User: What chemical problem does this site pose? The target is a transposase family protein from Gammaproteobacteria, possibly just one domain, and the binder is a nanobody.

Target: MTWKVEYKLSDILLLTICAVISGAEGWEDIEDFGETHLDFLKQYGDFENGIPVHDTIARVVSCISP

Starting nanobody: QVQLVESGGGLVQAGGSLRLSCAASGSISAVPMPGWYRQAPGKERELVAAIDVLGLIDYADSVKGRFTISRDNAKNTVYLQMNSLKPEDTAVYYCNFLVIERIGGSLRLYEYWGKGTPVTVSS

Computed backbone of the complex, before any changes:
Amino acid sequence: MTWKVEYKLSDILLLTICAVISGAEGWEDIEDFGETHLDFLKQYGDFENGIPVHDTIARVVSCISP
Amino acid sequence: QVQLVESGGGLVQAGGSLRLSCAASGSISAVPMPGWYRQAPGKERELVAAIDVLGLIDYADSVKGRFTISRDNAKNTVYLQMNSLKPEDTAVYYCNFLVIERIGGSLRLYEYWGKGTPVTVSS
């Protein structure tokens, strides 16, 4: 049985940027920021499926790094 | 639709080995980024191993030198060879594929999870 979860890439980037500006250190802090401030983030993004786990955030952001 | 078929879990004595497999089937329009996560009782799910879009591999520190992730792109299958198993490796292991697709003017991340396969390492 397979689960599928969808996130907008723009939402993950918004989360990461907002968390880093707010002083997040590392991917666990970014996840915690997203979980704690989800209502704020939903004012600017969709976040229909909430916040991915920090390792998933790290994998996605690392793949986009120029 | 993408389906993930996992196999290879079970019960093993400490020091033993297991090989997990996860075959992806269905339509995938972007290169998947495979990985394995695990979750032990009372703990958060953690990344064990992943392969990125460039083929670079990342391992959790606790498994380096003991576990090897690999894939067969022709079969859309990812493997986790687990050697020198310890009781601390006891967990449910989840196959995970990340796929990035452009839908209209938006990039979407799809995260596919297998059902999980239990691994128990007895002392």

Model: A binder must satisfy a strand's backbone hydrogen bonds while accommodating alternating charges at target Lys4, Glu6 and Lys8. Nearby helices mix hydrophobic Leu9, Ile12 and Val60 with charged Asp55 and Arg59. The nanobody's CDR3 loop pairs with the strand, while its other loops and framework meet the helices.

All structures and binding effects here are computed, not measured. Numbering is sequential along each chain, not an antibody scheme. Replacements are always in the binder, and the running best begins as the starting nanobody.

User: The first trial combines p.Leu107Phe and p.Leu109Thr in CDR3. Leu107 touches target Leu9, while Leu109 touches target Tyr7, Ile12 and Val60. Is this enhancing, neutral or detrimental?

Model: Detrimental to predicted affinity. No reliable pose emerges, and this trial cannot separate the two effects.

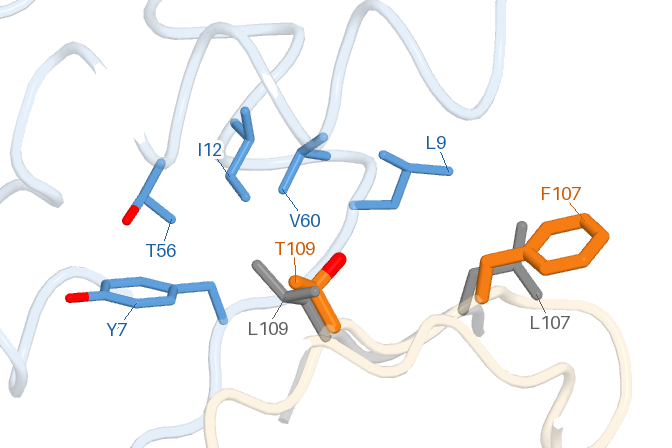
Replacements p.Leu107Phe and p.Leu109Thr near target Tyr7, Leu9, Ile12 and Val60, with old side chains gray, new ones orange and target residues blue. Each close-up shows one of several predicted models, with close polar atoms joined by dashes; the text goes by what most predictions agree on, which may be fewer bonds.

User: What happens to binding with p.Leu98Arg, p.Leu109Phe and p.Tyr112Val? Besides Leu109's contacts, CDR3's Leu98 rests on target Thr56 and Arg59, and Tyr112 on target Thr2 and Lys4.

Model: Predicted binding falls sharply, with the pose uncertain. An arginine facing target Arg59 could be repelled, though any of the three may contribute.

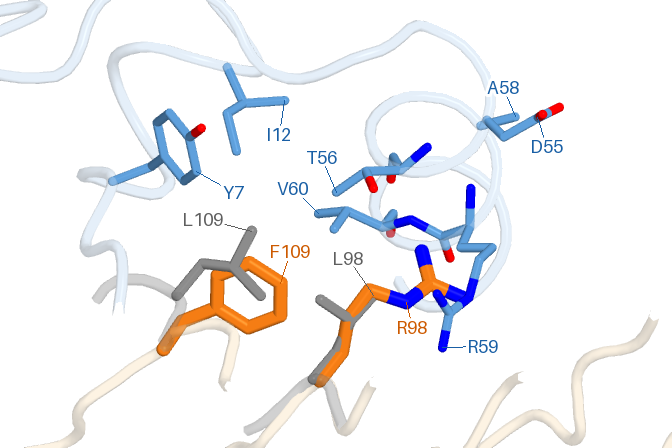
Replacements p.Leu109Phe and p.Leu98Arg, overlaid on the earlier pose, near target Tyr7, Thr56, Arg59 and Val60.

User: Leu107 pairs backbones with target Leu9, and Arg108 forms a salt bridge with target Glu6 and touches Lys8. Does a p.Leu107Val, p.Arg108Ile variant bind less or more avidly than the running best?

Model: About equally, by prediction, so neither is kept. Val107 preserves the Leu9 contacts, and Ile108 touches only Lys8. The salt bridge appears dispensable, perhaps because valine and isoleucine suit strands and compensate.

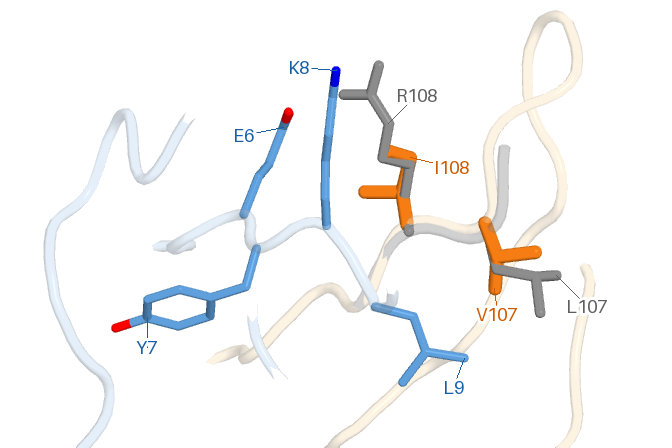
Replacements p.Arg108Ile and p.Leu107Val beside target Glu6, Lys8 and Leu9.

User: Pro34, in CDR1, only grazes target Arg59. How would you classify p.Pro34Gln?

Model: Strongly detrimental in the prediction, with no dependable pose. So little contact hardly explains that; proline's rigid ring may shape the loop.

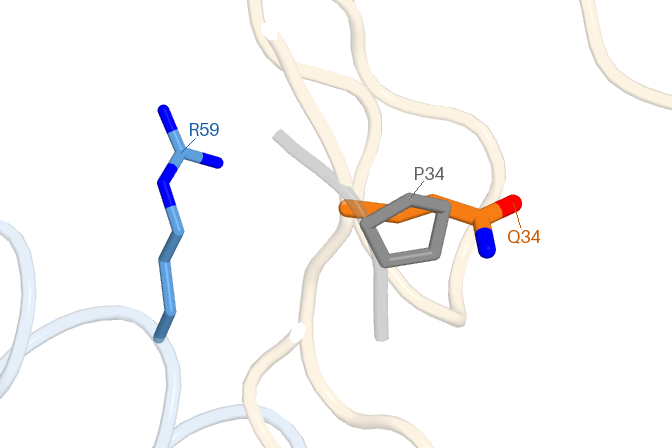
Replacement p.Pro34Gln near target Arg59.

User: What does p.Leu109Thr do alone? Leu109 pairs backbones with target Tyr7 and nestles against Tyr7, Ile12 and Val60.

Model: Predicted binding goes down. Thr109 keeps the backbone pairing but loses all that packing, probably being too short and polar for this hydrophobic patch. Binder Glu44 also approaches the like-charged target Glu31. This replacement could account for the first trial's decline.

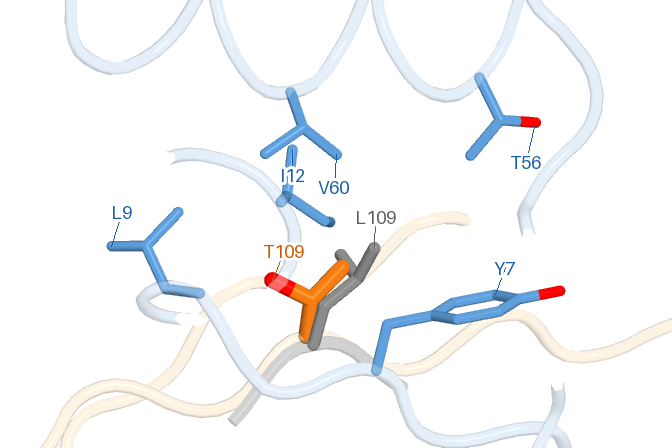
Replacement p.Leu109Thr among target Tyr7, Leu9, Ile12 and Val60.

User: Glu111 pairs backbones with target Val5 and hydrogen-bonds to Thr56, while Tyr112 lies against target Thr2 and Lys4. Is binding tighter or weaker with p.Glu111Asp and p.Tyr112Leu?

Model: Much weaker, as modelled, and the binder has no clear placement. Shorter aspartate might not reach Thr56, or the aromatic ring might be missed.

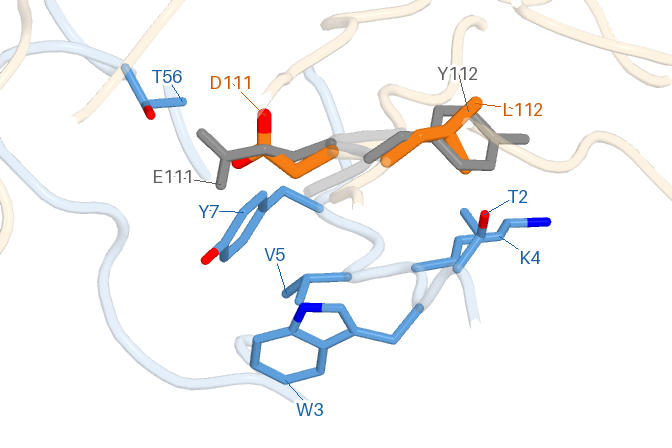
Replacements p.Glu111Asp and p.Tyr112Leu near target Thr2, Lys4, Val5 and Thr56.

User: Leu107 meets target Leu9 through both packing and backbone pairing. Is p.Leu107Asp enhancing, neutral or detrimental?

Model: Enhancing, in the prediction, and it joins the running best. Asp107 keeps both interactions, while binder Trp113 loses its packing against target Trp3. These contacts do not explain the gain, but position 107 apparently needs no hydrophobic side chain.

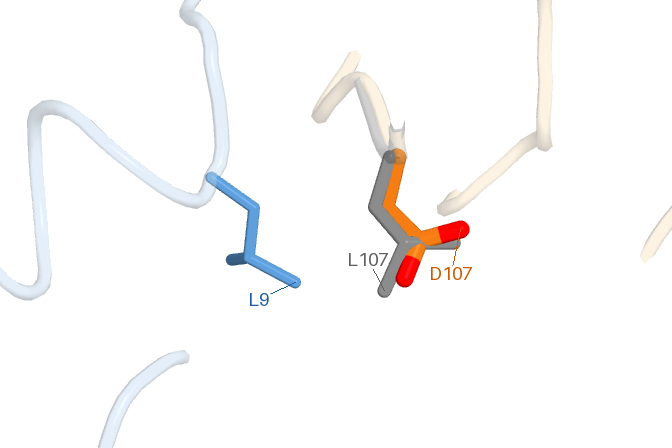
Replacement p.Leu107Asp beside target Leu9.

User: Gly35 lightly brushes target Arg59, and CDR3's Ile100 brushes target Cys63. What happens with p.Gly35Arg and p.Ile100Leu?

Model: Computed binding drops steeply, leaving no trustworthy pose. A bulky cation beside Arg59 is the likelier cause, though it is not isolated.

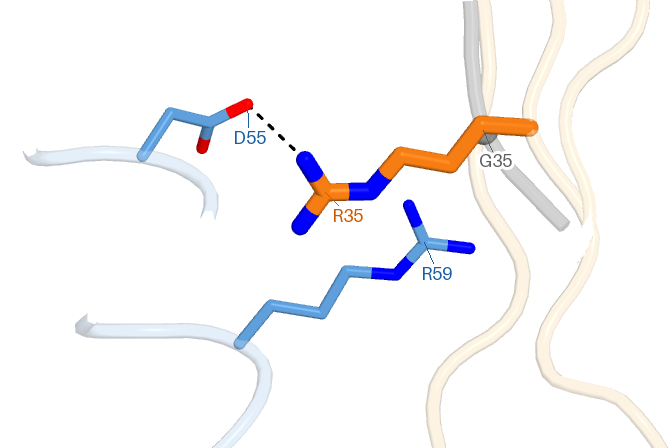
Replacement p.Gly35Arg near target Asp55 and Arg59.

User: Arg108 has its salt bridge to target Glu6 and contact with Lys8, and Tyr110 lies across target Lys4 and Glu6. How avidly does a p.Arg108Val, p.Tyr110His variant bind?

Model: Far more avidly, by prediction, so both enter the running best. Val108 rests against Glu6 without a salt bridge. His110 retains tyrosine's contacts and adds a hydrogen bond to Glu6, and binder Tyr37 gains one to the target Thr56 backbone. Valine may steady the strand while histidine supplies Glu6 a polar partner, but their shares are unknown.

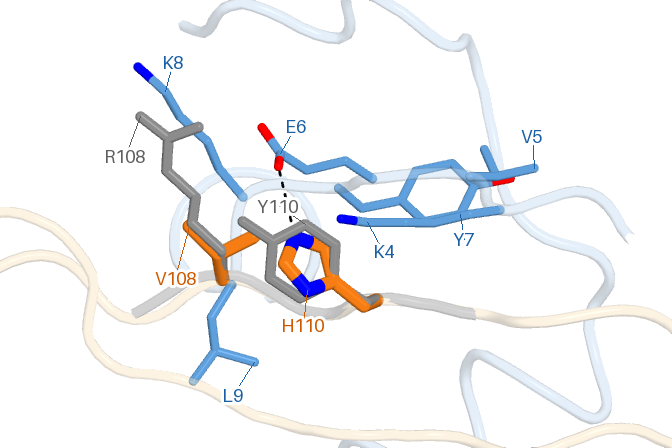
Replacements p.Tyr110His and p.Arg108Val along target Lys4, Glu6 and Lys8.

User: How would you classify p.Ile100Leu, p.Glu101Leu and p.Leu109Ile together? Ile100 skims target Cys63, Glu101 has no lasting contact, and Leu109 sits against target Tyr7, Ile12 and Val60.

Model: Enhancing for modelled affinity, and all three are carried forward. Leu100 skims target Leu9, Cys63 and Ile64, while Leu101 still makes no stable contact. Ile109 keeps the Tyr7 backbone pairing and now leans on Leu9 and Val60, and binder Val108 reaches target Lys8. Isoleucine plausibly combines hydrophobicity with a strand preference, although no single replacement can be credited.

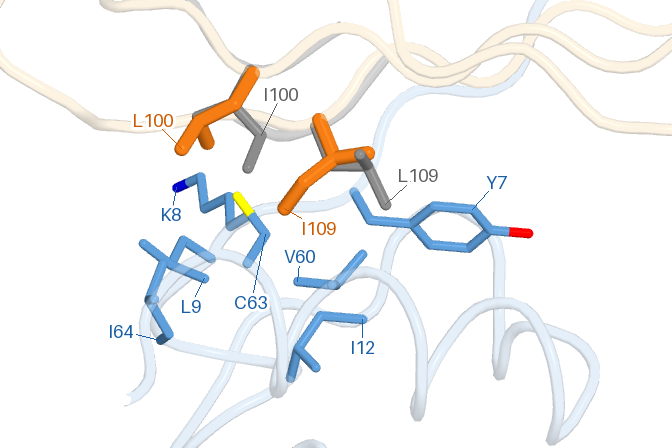
Replacements p.Leu109Ile and p.Ile100Leu near target Tyr7, Leu9, Val60, Cys63 and Ile64.

User: Leu98 contacts target Thr56 and Arg59, and Val108 contacts target Glu6 and Lys8. What do p.Leu98Ser and p.Val108Pro do to binding?

Model: It is expected to fall greatly, and the pose is unresolved. Serine offers little packing surface, and proline may distort the paired strand.

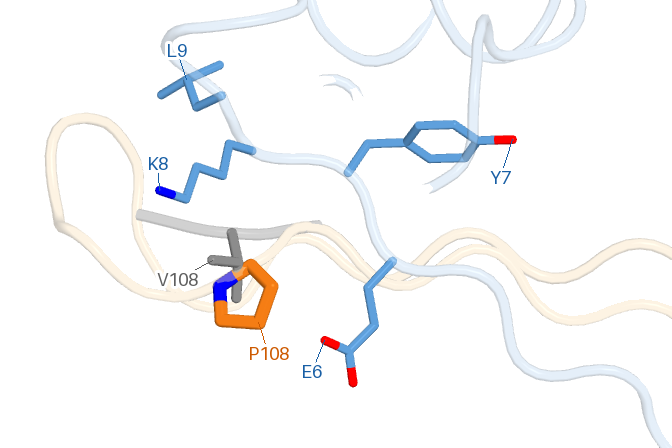
Replacement p.Val108Pro beside target Glu6, Tyr7 and Lys8.

User: His110 touches target Lys4 and hydrogen-bonds to Glu6. Does the p.His110Asp variant bind less or more avidly than the running best?

Model: Less avidly, as computed. Asp110 gains a salt bridge with Lys4, but loses the hydrogen bond and sits near the negative Glu6. That cost seems to outweigh the new attraction.

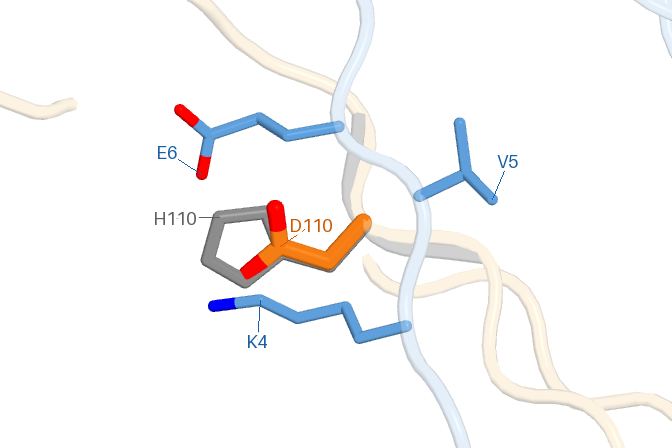
Replacement p.His110Asp beside target Lys4, Val5 and Glu6.

User: Gly35 grazes target Arg59, Leu98 meets target Thr56 and Arg59, and Tyr112 now contacts just target Lys4. Classify p.Gly35Arg, p.Leu98Ile and p.Tyr112Val together.

Model: Highly detrimental to predicted affinity. Arg35 forms a salt bridge with target Asp55 but presses against the positive Arg59. Ile98 trades Thr56 for Val60, and Val112 scarcely reaches the strand. Binder Tyr37 loses its Asp55 packing and hydrogen bonds to Thr56 and Arg59. Arginine may be disrupting that network, which would fit both trials containing it.

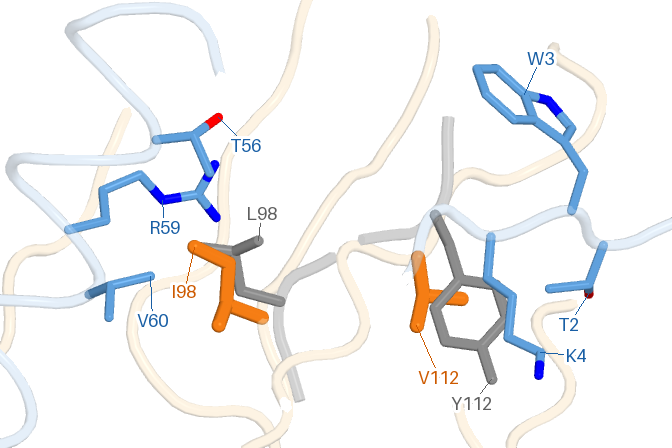
Replacements p.Leu98Ile and p.Tyr112Val near target Lys4, Thr56, Arg59 and Val60.

User: What happens with p.Pro34Lys and p.Leu98Val? Pro34 brushes target Arg59, and Leu98 lies against both Thr56 and Arg59.

Model: Modelled binding declines. Lys34 and Val98 make only glancing contacts, and binder Met33 loses its backbone hydrogen bond to Arg59. A loosened CDR1 or valine's shorter reach could be responsible.

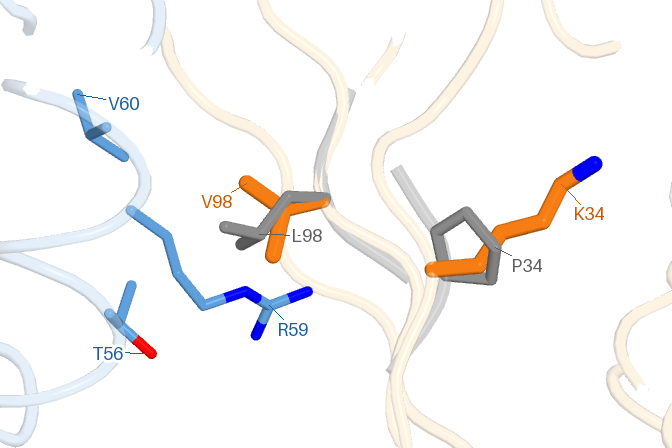
Replacements p.Leu98Val and p.Pro34Lys near target Thr56, Arg59 and Val60.

User: Is binding tighter or weaker with p.Leu98Thr, p.His110Pro and p.Glu111Pro? Leu98 touches target Thr56 and Arg59, His110 bonds to target Glu6, and Glu111 to target Val5 and Thr56.

Model: Far weaker, by prediction, with no convincing pose. Proline lacks a backbone amide hydrogen, so two in succession probably break the strand pairing, and Thr98 may add to the loss.

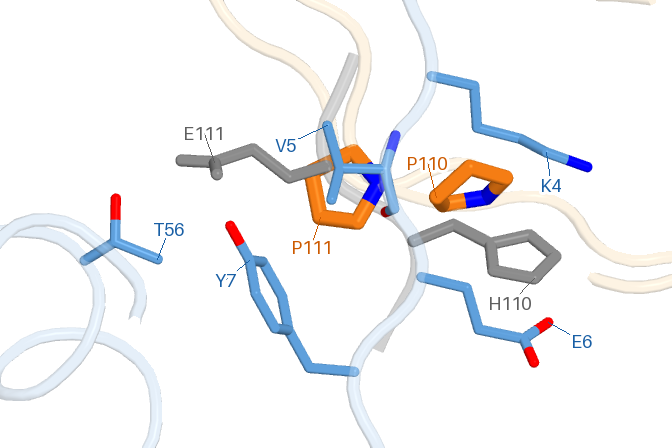
Replacements p.Glu111Pro and p.His110Pro, overlaid on the earlier pose, near target Lys4, Val5, Glu6 and Thr56.

User: Met33 bonds through its backbone to target Arg59 and touches Cys63. Val108 contacts target Glu6 and Lys8, and Tyr112 target Lys4. How would you classify p.Met33Leu, p.Val108Asn and p.Tyr112Ile?

Model: Severely detrimental, as computed. Leu33 keeps the hydrogen bond but loses Cys63, Asn108 makes only faint contacts with Tyr7 and Lys8, and Ile112 still meets Lys4. Binder Leu98 also leaves target Thr56. Several packing losses may add up.

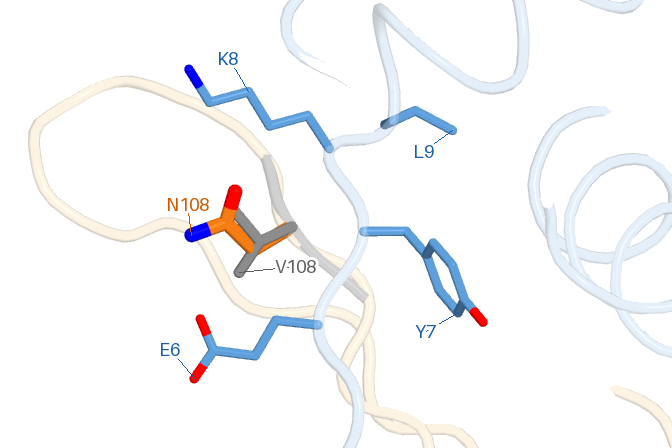
Replacement p.Val108Asn beside target Glu6, Tyr7 and Lys8.

User: Which design is best overall?

Model: The one carrying p.Ile100Leu, p.Glu101Leu, p.Leu107Asp, p.Arg108Val, p.Leu109Ile and p.Tyr110His. It is predicted to bind far better than the start, with a confidently modelled interface.

Final nanobody: QVQLVESGGGLVQAGGSLRLSCAASGSISAVPMPGWYRQAPGKERELVAAIDVLGLIDYADSVKGRFTISRDNAKNTVYLQMNSLKPEDTAVYYCNFLVLLRIGGSDVIHEYWGKGTPVTVSS

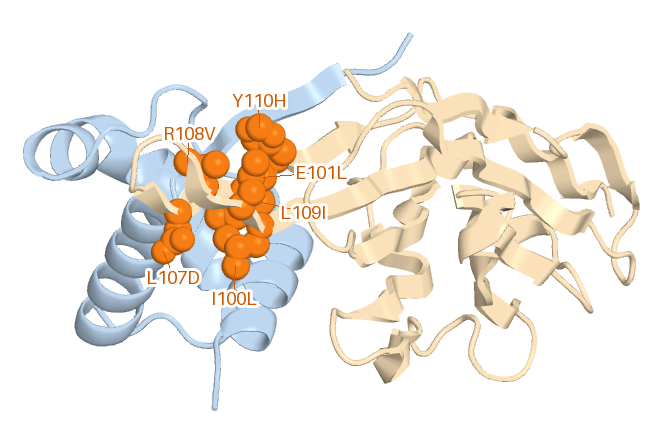
The final complex, with the target pale blue, the binder pale orange and side chains that differ from the start as orange spheres.

User: What does this target want from a binder?

Model: The predictions favor an unbroken CDR3 strand, with binder positions 107, 109, 111 and 113 pairing backbones with target Leu9, Tyr7, Val5 and Trp3. Along it, they favor aspartate at 107, valine at 108 together with hydrogen-bonding histidine at 110, and hydrophobic leucine or isoleucine at 109, facing target Val60.

Around target Asp55, Thr56 and Arg59, they favor keeping binder Pro34, Gly35 and Leu98, and the hydrogen bonds from Met33, Tyr37, Leu47, Asn96 and Glu111. Tyr112 also seems worth keeping, though among these only Pro34 is ever replaced alone.

They disfavor threonine at 109, aspartate at 110 and, on the evidence of combined replacements, proline within the strand or added positive charge near target Arg59. A new salt bridge appears to be a poor bargain here when it also brings like charges together.